The surface that this nanobody covers on its target, a VRR-NUC domain-containing protein from Ruminococcus, is built from two helices, a short strand and neighbouring loops. It mixes nonpolar side chains with charged ones. Structures and binding outcomes alike come from a prediction model, and none has been measured.

Target: MSKSEHEIQNEIRLALSSKDSIVFRTNAGTFYQGKMVYSKEFKSMVLLSPRRVDGLPKGFSDLVCFTKGGKTAFIECKNADGKLREEQKIFIDRMRDLGFVAGVARSAEEAKLLCQQLMKD

Starting nanobody: QVQLQESGGGLVQAGGSLRLSCAASAANFSRYNMGWYRQAPGKERAAAAAATSGGTTTAADSVKGRFTISRDNAKNTVYLQMNSLKPEDTAVYYCAASRRVLFYWDYWGQGTQVTVSS

The predicted pose of the binder on its target:
């Protein structure tokens, strides 16, 4: 039975967490800031005076790994059947052009292999 | 279109060595990232080693020091030198190739069986 993309991301975060590396989950997209209040009319929490806040651009990788020596890897997490969207491919290519490690991981082992590239430079 | 064909598998005693080859039918083979994967009985296919188009190599912790990936761009071939083989190395070994993204493999070989007897 294949694992979900979320399960794979969690395995990768656990595997990459060490004294020599730190991993952050990223949030891409558009968000709204405001004051959360309860509305009797809608019987729900609502956001007053919402202000649009743009997050990281589409295609930004799911995880960013910082390793000892000040090096950075961008990791797109996919399950066995997952496909890269074009914006994800473009982001990865641009990061590699800038000299960062960037790629896909479908398992904790693949994520470790990506990060090994940082240790060889 | 890239076609990959593995060879060099077989039966070997523990402690022995094998060299796997993967012949690629590809224009501009030197621009491809190459990898070796293995699938043991009852397990998911897992990365064993990889070589980027730029020449950087990596190997999984379970095989580091024993397996070495190398490539010969003139022959359109990638190799996996497997030393100090153990019964747990028994698996079907697959060659993979990617044009853009390492570990996002566009092409796969059919696999070659490696069996390590105790």
């Amino acid at each position: 039975m294949s694992k979900s993309e979320h399960e794979i991301q969690n395995e990768i975060r656990l595997a990459l967490s060490s004294k020599d590396s730190i991993v952050f989950r990223t949030n891409a997209g558009t968000f709204y800031q405001g004051k959360m209040v309860y509305s009797k009319e809608f019987k729900s929490m609502v956001l007053l005076s919402p202000r649009r806040v743009d997050g990281l651009p589409k295609g930004f990788s799911d995880l960013v790994c910082f390793t000892k020596g000040g090096k950075t890897a961008f990791i797109e997490c996919k399950n066995a059947d997952g496909k890269l969207r074009e914006e994800q491919k473009i982001f990865i290519d641009r990061m590699r052009d800038l000299g960062f490690v960037a790629g896909v991981a479908r398992s904790a082992e693949e994520a470790k292999l990506l990060c090994q590239q940082l240790m060889k430079d | 279109q890239v076609q990959l064909q593995e060879s060099g598998g077989g039966l070997v005693q523990a402690g022995g060595s094998l060299r796997l080859s993967c012949a690629a039918s590809a224009a501009n083979f030197s621009r491809y990232n190459m990898g070796w994967y293995r699938q043991a009985p009852g397990k998911e296919r897992a990365a064993a080693a990889a070589a980027t188009s730029g020449g950087t190599t990596t190997a999984a912790d379970s095989v580091k020091g024993r397996f070495t990936i190398s490539r010969d761009n003139a022959k359109n071939t990638v190799y996996l030198q497997m030393n100090s083989l153990k019964p747990e190395d028994t698996a079907v070994y697959y060659c993979a190739a990617s044009r853009r993204v390492l570990f996002y493999w566009d092409y796969w070989g059919q696999g070659t069986q490696v069996t390590v007897s105790s």

Residues are numbered sequentially along each chain, without an antibody numbering scheme. Each round edits the template, meaning the best design so far, and is compared with it. The starting nanobody is the first template.

Round 1 makes the edit Y104W, which is predicted to impair binding. The binder's Tyr104, in CDR3, lies against the target's Lys83, Leu84, Val104 and Arg106 and hydrogen-bonds to the Leu84 backbone. The model cannot place the variant reliably. Tryptophan is still aromatic, but its larger ring may not reproduce that fit.

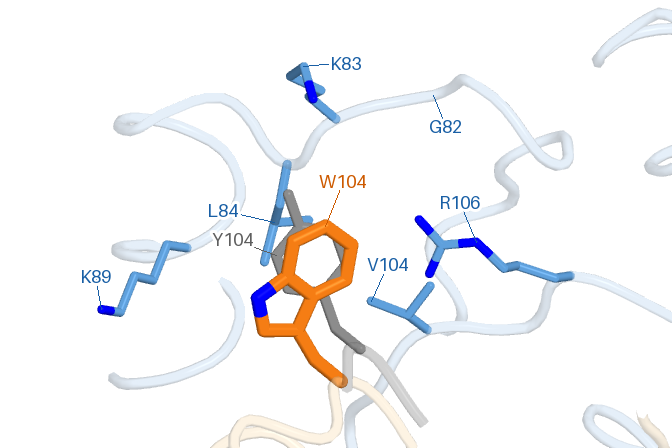
Y104W near the target's Lys83, Leu84, Val104 and Arg106, with the old side chain gray, the new one orange and target residues blue. Only one of the repeated predictions is pictured each time, with dashes for its possible hydrogen bonds; the text counts only contacts that most of the models share.

Round 2 tries Y104R and comes out behind in the prediction. No trustworthy pose emerges. Arginine removes the ring and would bring a positive charge toward the target's Lys83 and Arg106, plausibly a poor pairing.

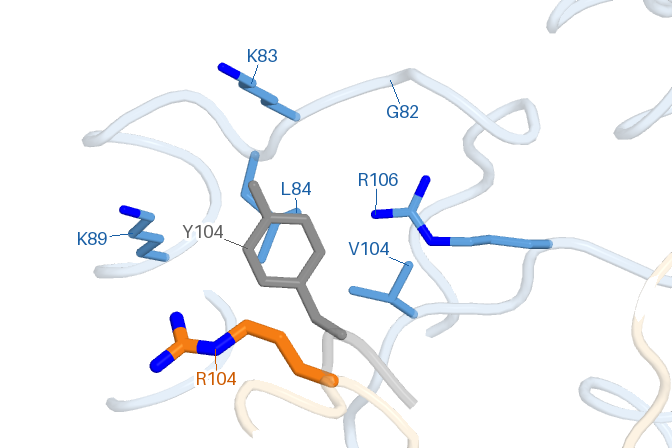
Y104R beside the target's Lys83, Leu84 and Arg106.

With R100E, round 3 is expected to give a weaker binder. The binder's Arg100, also in CDR3, forms a salt bridge with the target's Asp93 while lying against the like-charged Lys89. Glutamate could suit the lysine but would repel the aspartate. The variant's position is uncertain, so we can only infer that the bridge matters more.

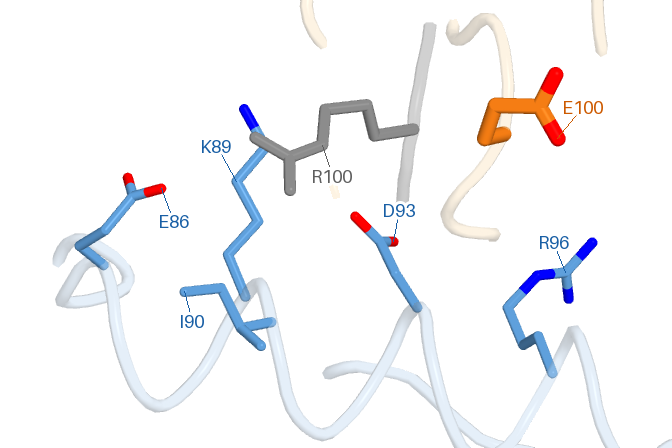
R100E with the target's Lys89, Asp93 and Arg96.

Round 4 combines T52S, T58A, R100Y and Y104W, and underperforms in silico. In CDR2, Thr52 only grazes the target's Gln117, while Thr58 rests on Gln116. Both shrink, the charge that pairs with Asp93 goes, and the tryptophan from round 1 returns. With no dependable pose, these effects cannot be separated.

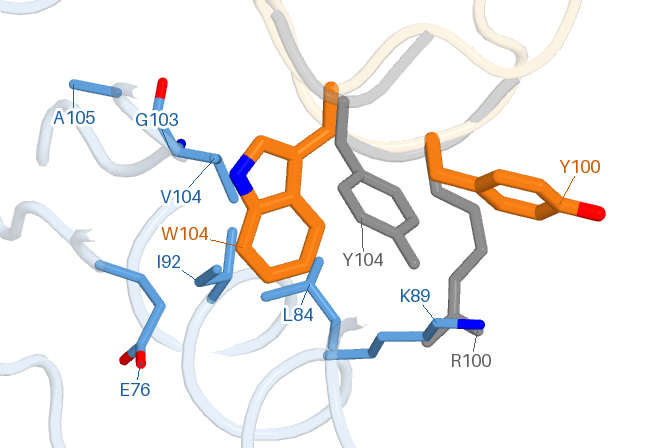
Y104W and R100Y laid onto the template's pose, near the target's Leu84, Lys89 and Val104.

In round 5, R100I, L102P, F103L and Y104P together are predicted to impair binding. The binder's Leu102 merely brushes the target, but Phe103 sits against the target's Glu110, Leu113 and Leu114. The model finds no convincing arrangement once CDR3 loses these aromatic rings and its Asp93 partner. The prolines may also reshape the loop.

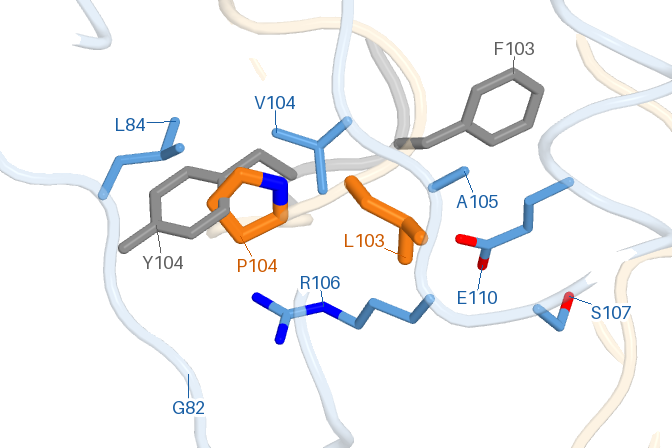
Y104P and F103L laid onto the template's pose, near the target's Leu84, Val104 and Glu110.

Round 6, T57N, comes out behind in the prediction. Thr57 of CDR2 makes a backbone hydrogen bond with the target's Lys120, and the variant cannot be positioned with confidence. Asparagine has the same backbone atoms, so the contacts do not explain this result.

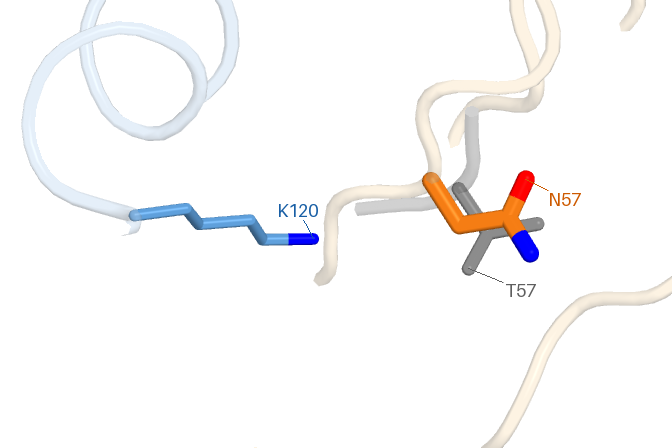
T57N next to the target's Lys120.

Round 7 brings R100E, L102F, Y104F and W105P, and the product is expected to be a weaker binder. The binder's Trp105 has no persistent target contact, though proline there could bend CDR3. The charge facing Asp93 is reversed again, position 102 grows and position 104 loses its hydroxyl. The pose is unresolved, and no single cause stands out.

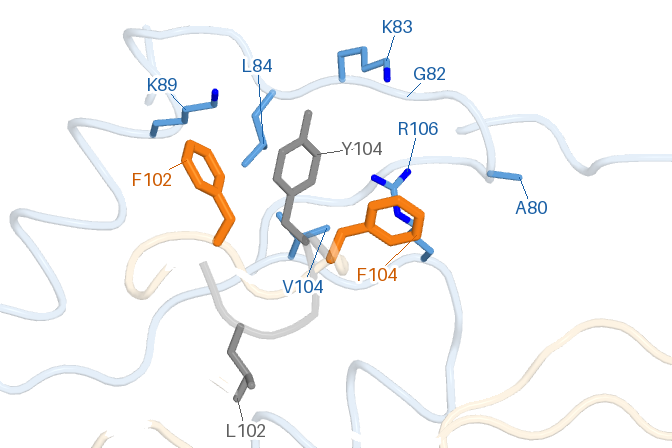
Y104F and L102F laid onto the template's pose, near the target's Lys83, Leu84 and Val104.

F103V, in round 8, underperforms in silico. The phenylalanine ring spreads over Glu110, Leu113 and Leu114 on a target helix, whereas the variant has no clear placement. Valine is nonpolar too, but probably too short to cover that surface.

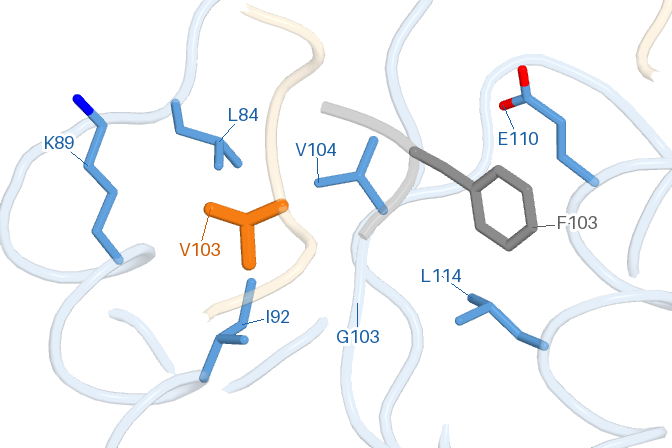
F103V laid onto the template's pose, with the target's Val104, Glu110 and Leu114.

Round 9 groups R100K, V101F, L102Y and Y104L, and is predicted to impair binding. The binder's Val101, in CDR3, nestles among the target's Leu84, Ile92, Gly103 and Val104, where phenylalanine could be crowded. Lysine keeps the charge at 100, but leucine at 104 has no hydroxyl. The model settles on no pose, and the blame cannot be divided.

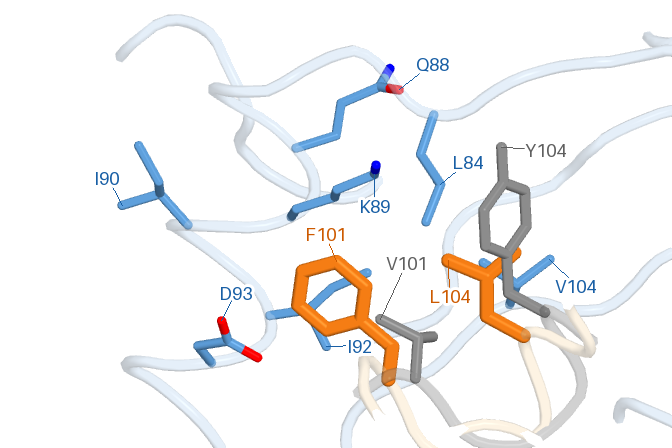
Y104L and V101F laid onto the template's pose, near the target's Leu84, Ile92 and Val104.

Round 10 makes V101I and comes out ahead in the prediction. Isoleucine keeps the contacts with the target's Ile92 and Gly103, gives up Leu84 and Val104, and reaches Lys89. Its extra carbon may fill this largely nonpolar spot better while preserving valine's branching near the backbone. The variant becomes the template.

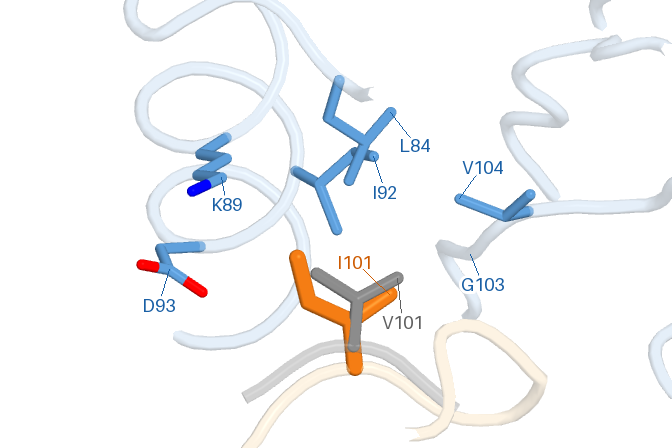
V101I among the target's Leu84, Lys89, Ile92 and Gly103.

Round 11, with T56R, T57A, R100N and Y104F, is expected to give a much weaker binder. In this template, Thr56 of CDR2 leans on the target's Gln117, Thr57 only skims Lys120, and Arg100 adds a backbone hydrogen bond with Arg96 to its Asp93 bridge. The variant lacks a reliable pose. Losing the arginine's charge and the tyrosine's hydroxyl could both contribute.

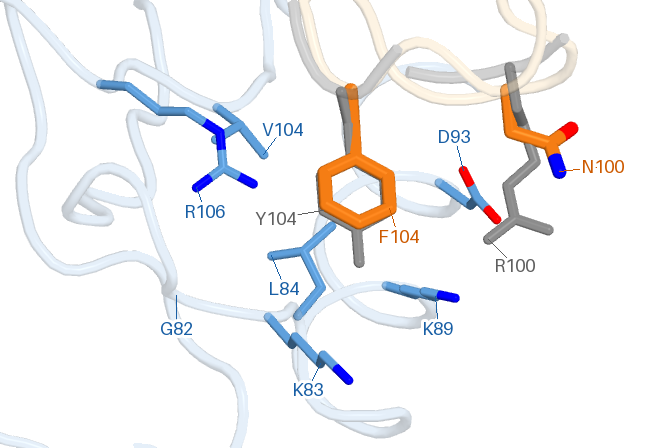
Y104F and R100N with the target's Leu84, Asp93 and Arg106.

Round 12 applies N28T, T58V, R100Q and I101V, and falls far behind in the prediction. Asn28, in CDR1, has no lasting contact, while Thr58 now touches the target's Leu113 and Gln116. Neutral glutamine cannot form the Asp93 salt bridge, and valine undoes round 10. Either might matter, but the model offers no firm complex to inspect.

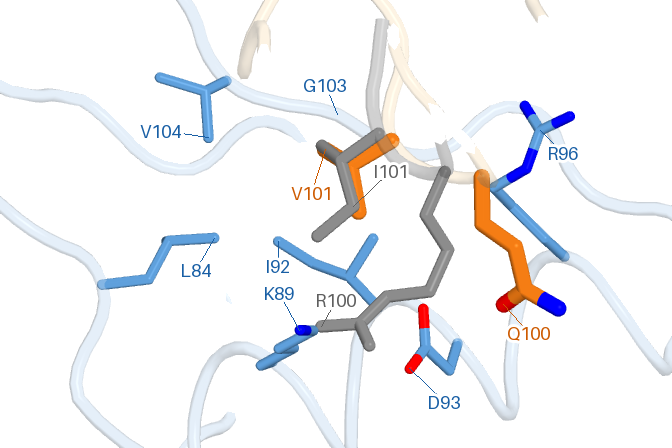
I101V and R100Q near the target's Ile92, Asp93 and Arg96.

In round 13, T52P, T58S, L102I and Y104W underperform badly in silico. The binder's positions 52 and 102 make only glancing contact, and serine at 58 offers less surface to the target's Leu113. The pose is again uncertain. Tryptophan at 104 is a suspect, having lost alone in round 1.

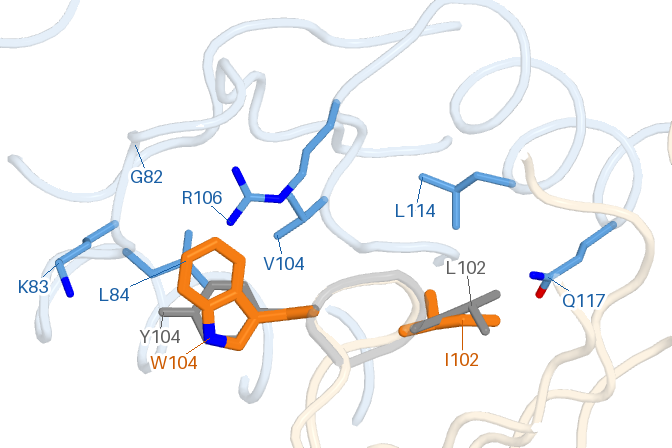
Y104W and L102I with the target's Leu84, Val104 and Leu114.

Round 14 tests I101L, which is predicted to impair binding sharply. Ile101 meets the target's Lys89, Ile92 and Gly103, but the leucine variant cannot be placed securely. The two side chains are isomers, so shape may matter in this template, although the contacts do not explain so large a drop.

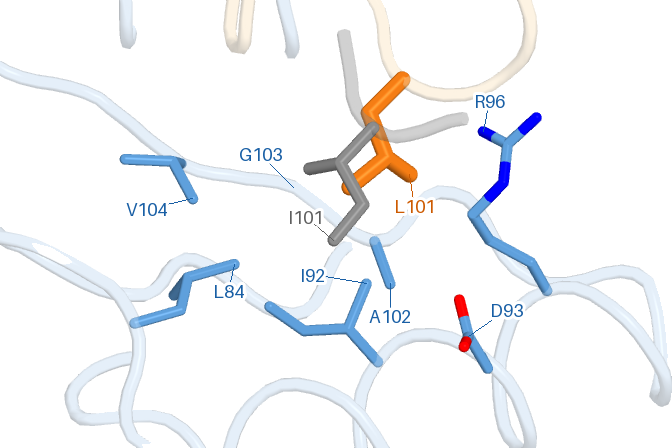
I101L near the target's Ile92, Arg96 and Gly103.

Round 15 joins T57W, T58V, I101L and L102I, and is expected to yield a much stronger binder. Val58 keeps the threonine's contact with the target's Leu113 and trades Gln116 for Gln117 and Leu118, a leucine-rich setting that should suit a methyl in place of a hydroxyl. Leu101 keeps Ile92 and exchanges Lys89 and Gly103 for Arg96. Ile102 lightly touches the target's Val104, Leu114 and Leu118, Trp57 holds no steady contact, and the binder's Tyr104 regains Arg106.

No edit can be credited alone. I101L lost by itself, and T58V and L102I each appeared in losing combinations, so a side chain's value seems to depend on its company. All four edits pass into the new template.

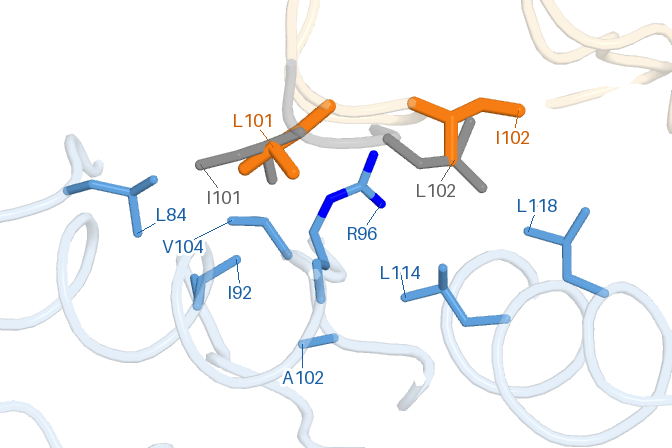
I101L and L102I with the target's Ile92, Arg96, Val104, Leu114 and Leu118.

L101E, in round 16, comes out far behind in the prediction. Leu101 rests against the target's Ile92 and Arg96, and the variant has no credible pose. Glutamate might in principle pair with the arginine, but burying a charge beside the isoleucine probably costs more.

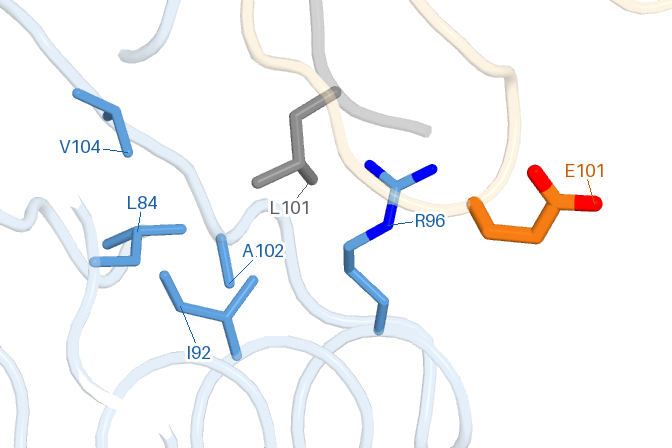
L101E laid onto the template's pose, near the target's Ile92 and Arg96.

Round 17 makes Y104F alone and is predicted to impair binding greatly. Phenylalanine keeps the ring that lies along the target's Lys83, Leu84, Val104 and Arg106, yet the model no longer places the binder confidently. Only the hydroxyl is gone, which suggests that it supplies an important hydrogen bond to the Leu84 backbone.

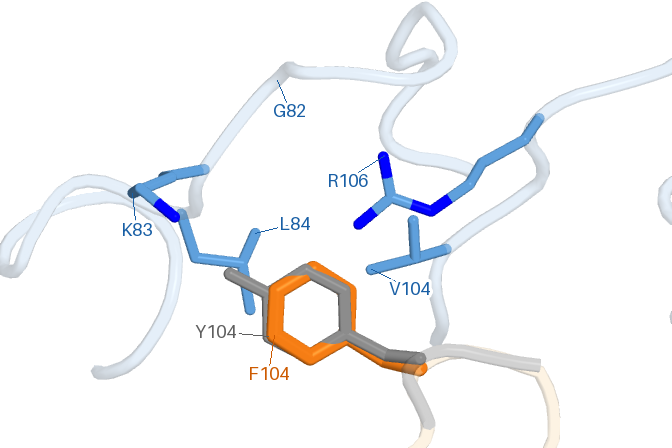
Y104F beside the target's Lys83, Leu84, Val104 and Arg106.

With L101D, round 18 underperforms by a wide margin in silico. No well-defined complex replaces leucine's contacts with the target's Ile92 and Arg96. Aspartate is short as well as charged, and like glutamate it seems ill suited to this partly nonpolar patch.

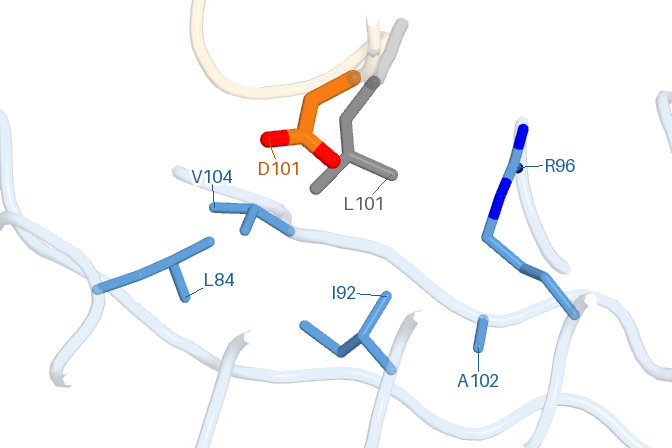
L101D laid onto the template's pose, near the target's Ile92 and Arg96.

Round 19 introduces Y104Q, expected to give a far weaker binder. Glutamine hydrogen-bonds to the target's Arg106, but the tyrosine's packing and its bond to the Leu84 backbone disappear. Elsewhere, the binder's Val58 loses Gln117. A new polar contact apparently cannot replace the ring and hydroxyl together.

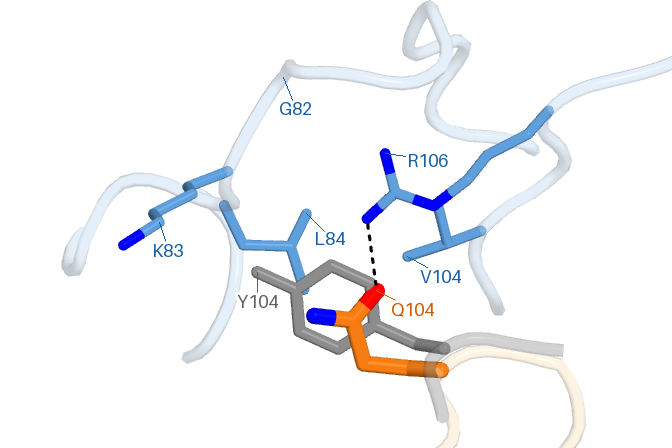
Y104Q with the target's Lys83, Leu84, Val104 and Arg106.

The best design overall comes from round 15 and differs from the start by T57W, T58V, V101L and L102I. It is predicted to bind far better than the starting nanobody, though its modelled interface is only moderately confident.

Best design: QVQLQESGGGLVQAGGSLRLSCAASAANFSRYNMGWYRQAPGKERAAAAAATSGGTWVAADSVKGRFTISRDNAKNTVYLQMNSLKPEDTAVYYCAASRRLIFYWDYWGQGTQVTVSS

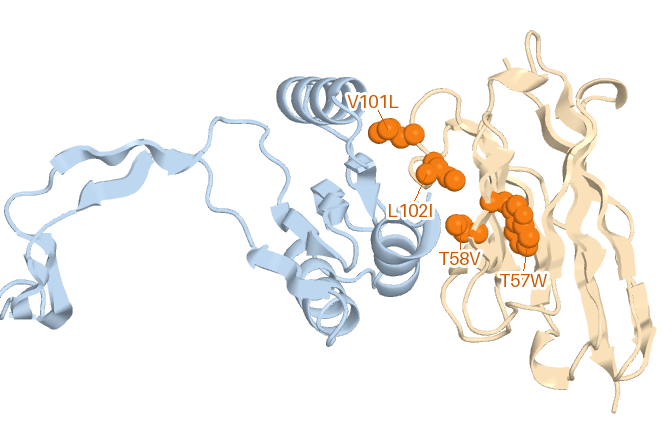
The whole final complex, with the target pale blue, the binder pale orange and side chains that differ from the start as orange spheres.

On this target, the predictions favor a CDR3 with tyrosine at 104, offering a ring to the target's Lys83, Leu84, Val104 and Arg106 and a hydrogen bond to the Leu84 backbone. They favor phenylalanine at 103 over the target's Leu113 and Leu114, and arginine at 100 opposite Asp93. Position 101 suits a branched nonpolar side chain against the target's Ile92, with isoleucine or leucine preferred according to the other edits present. Valine at 58 fits beside the target's Leu113 and Leu118, though its benefit is never isolated. In the framework, the unedited Tyr37 hydrogen-bonds to the target's Glu110, and Asp61 forms a salt bridge with Lys112. The edits to avoid, by these predictions, are an acid at 100 or 101, a small side chain at 103, and replacement of Tyr104, even by another aromatic residue.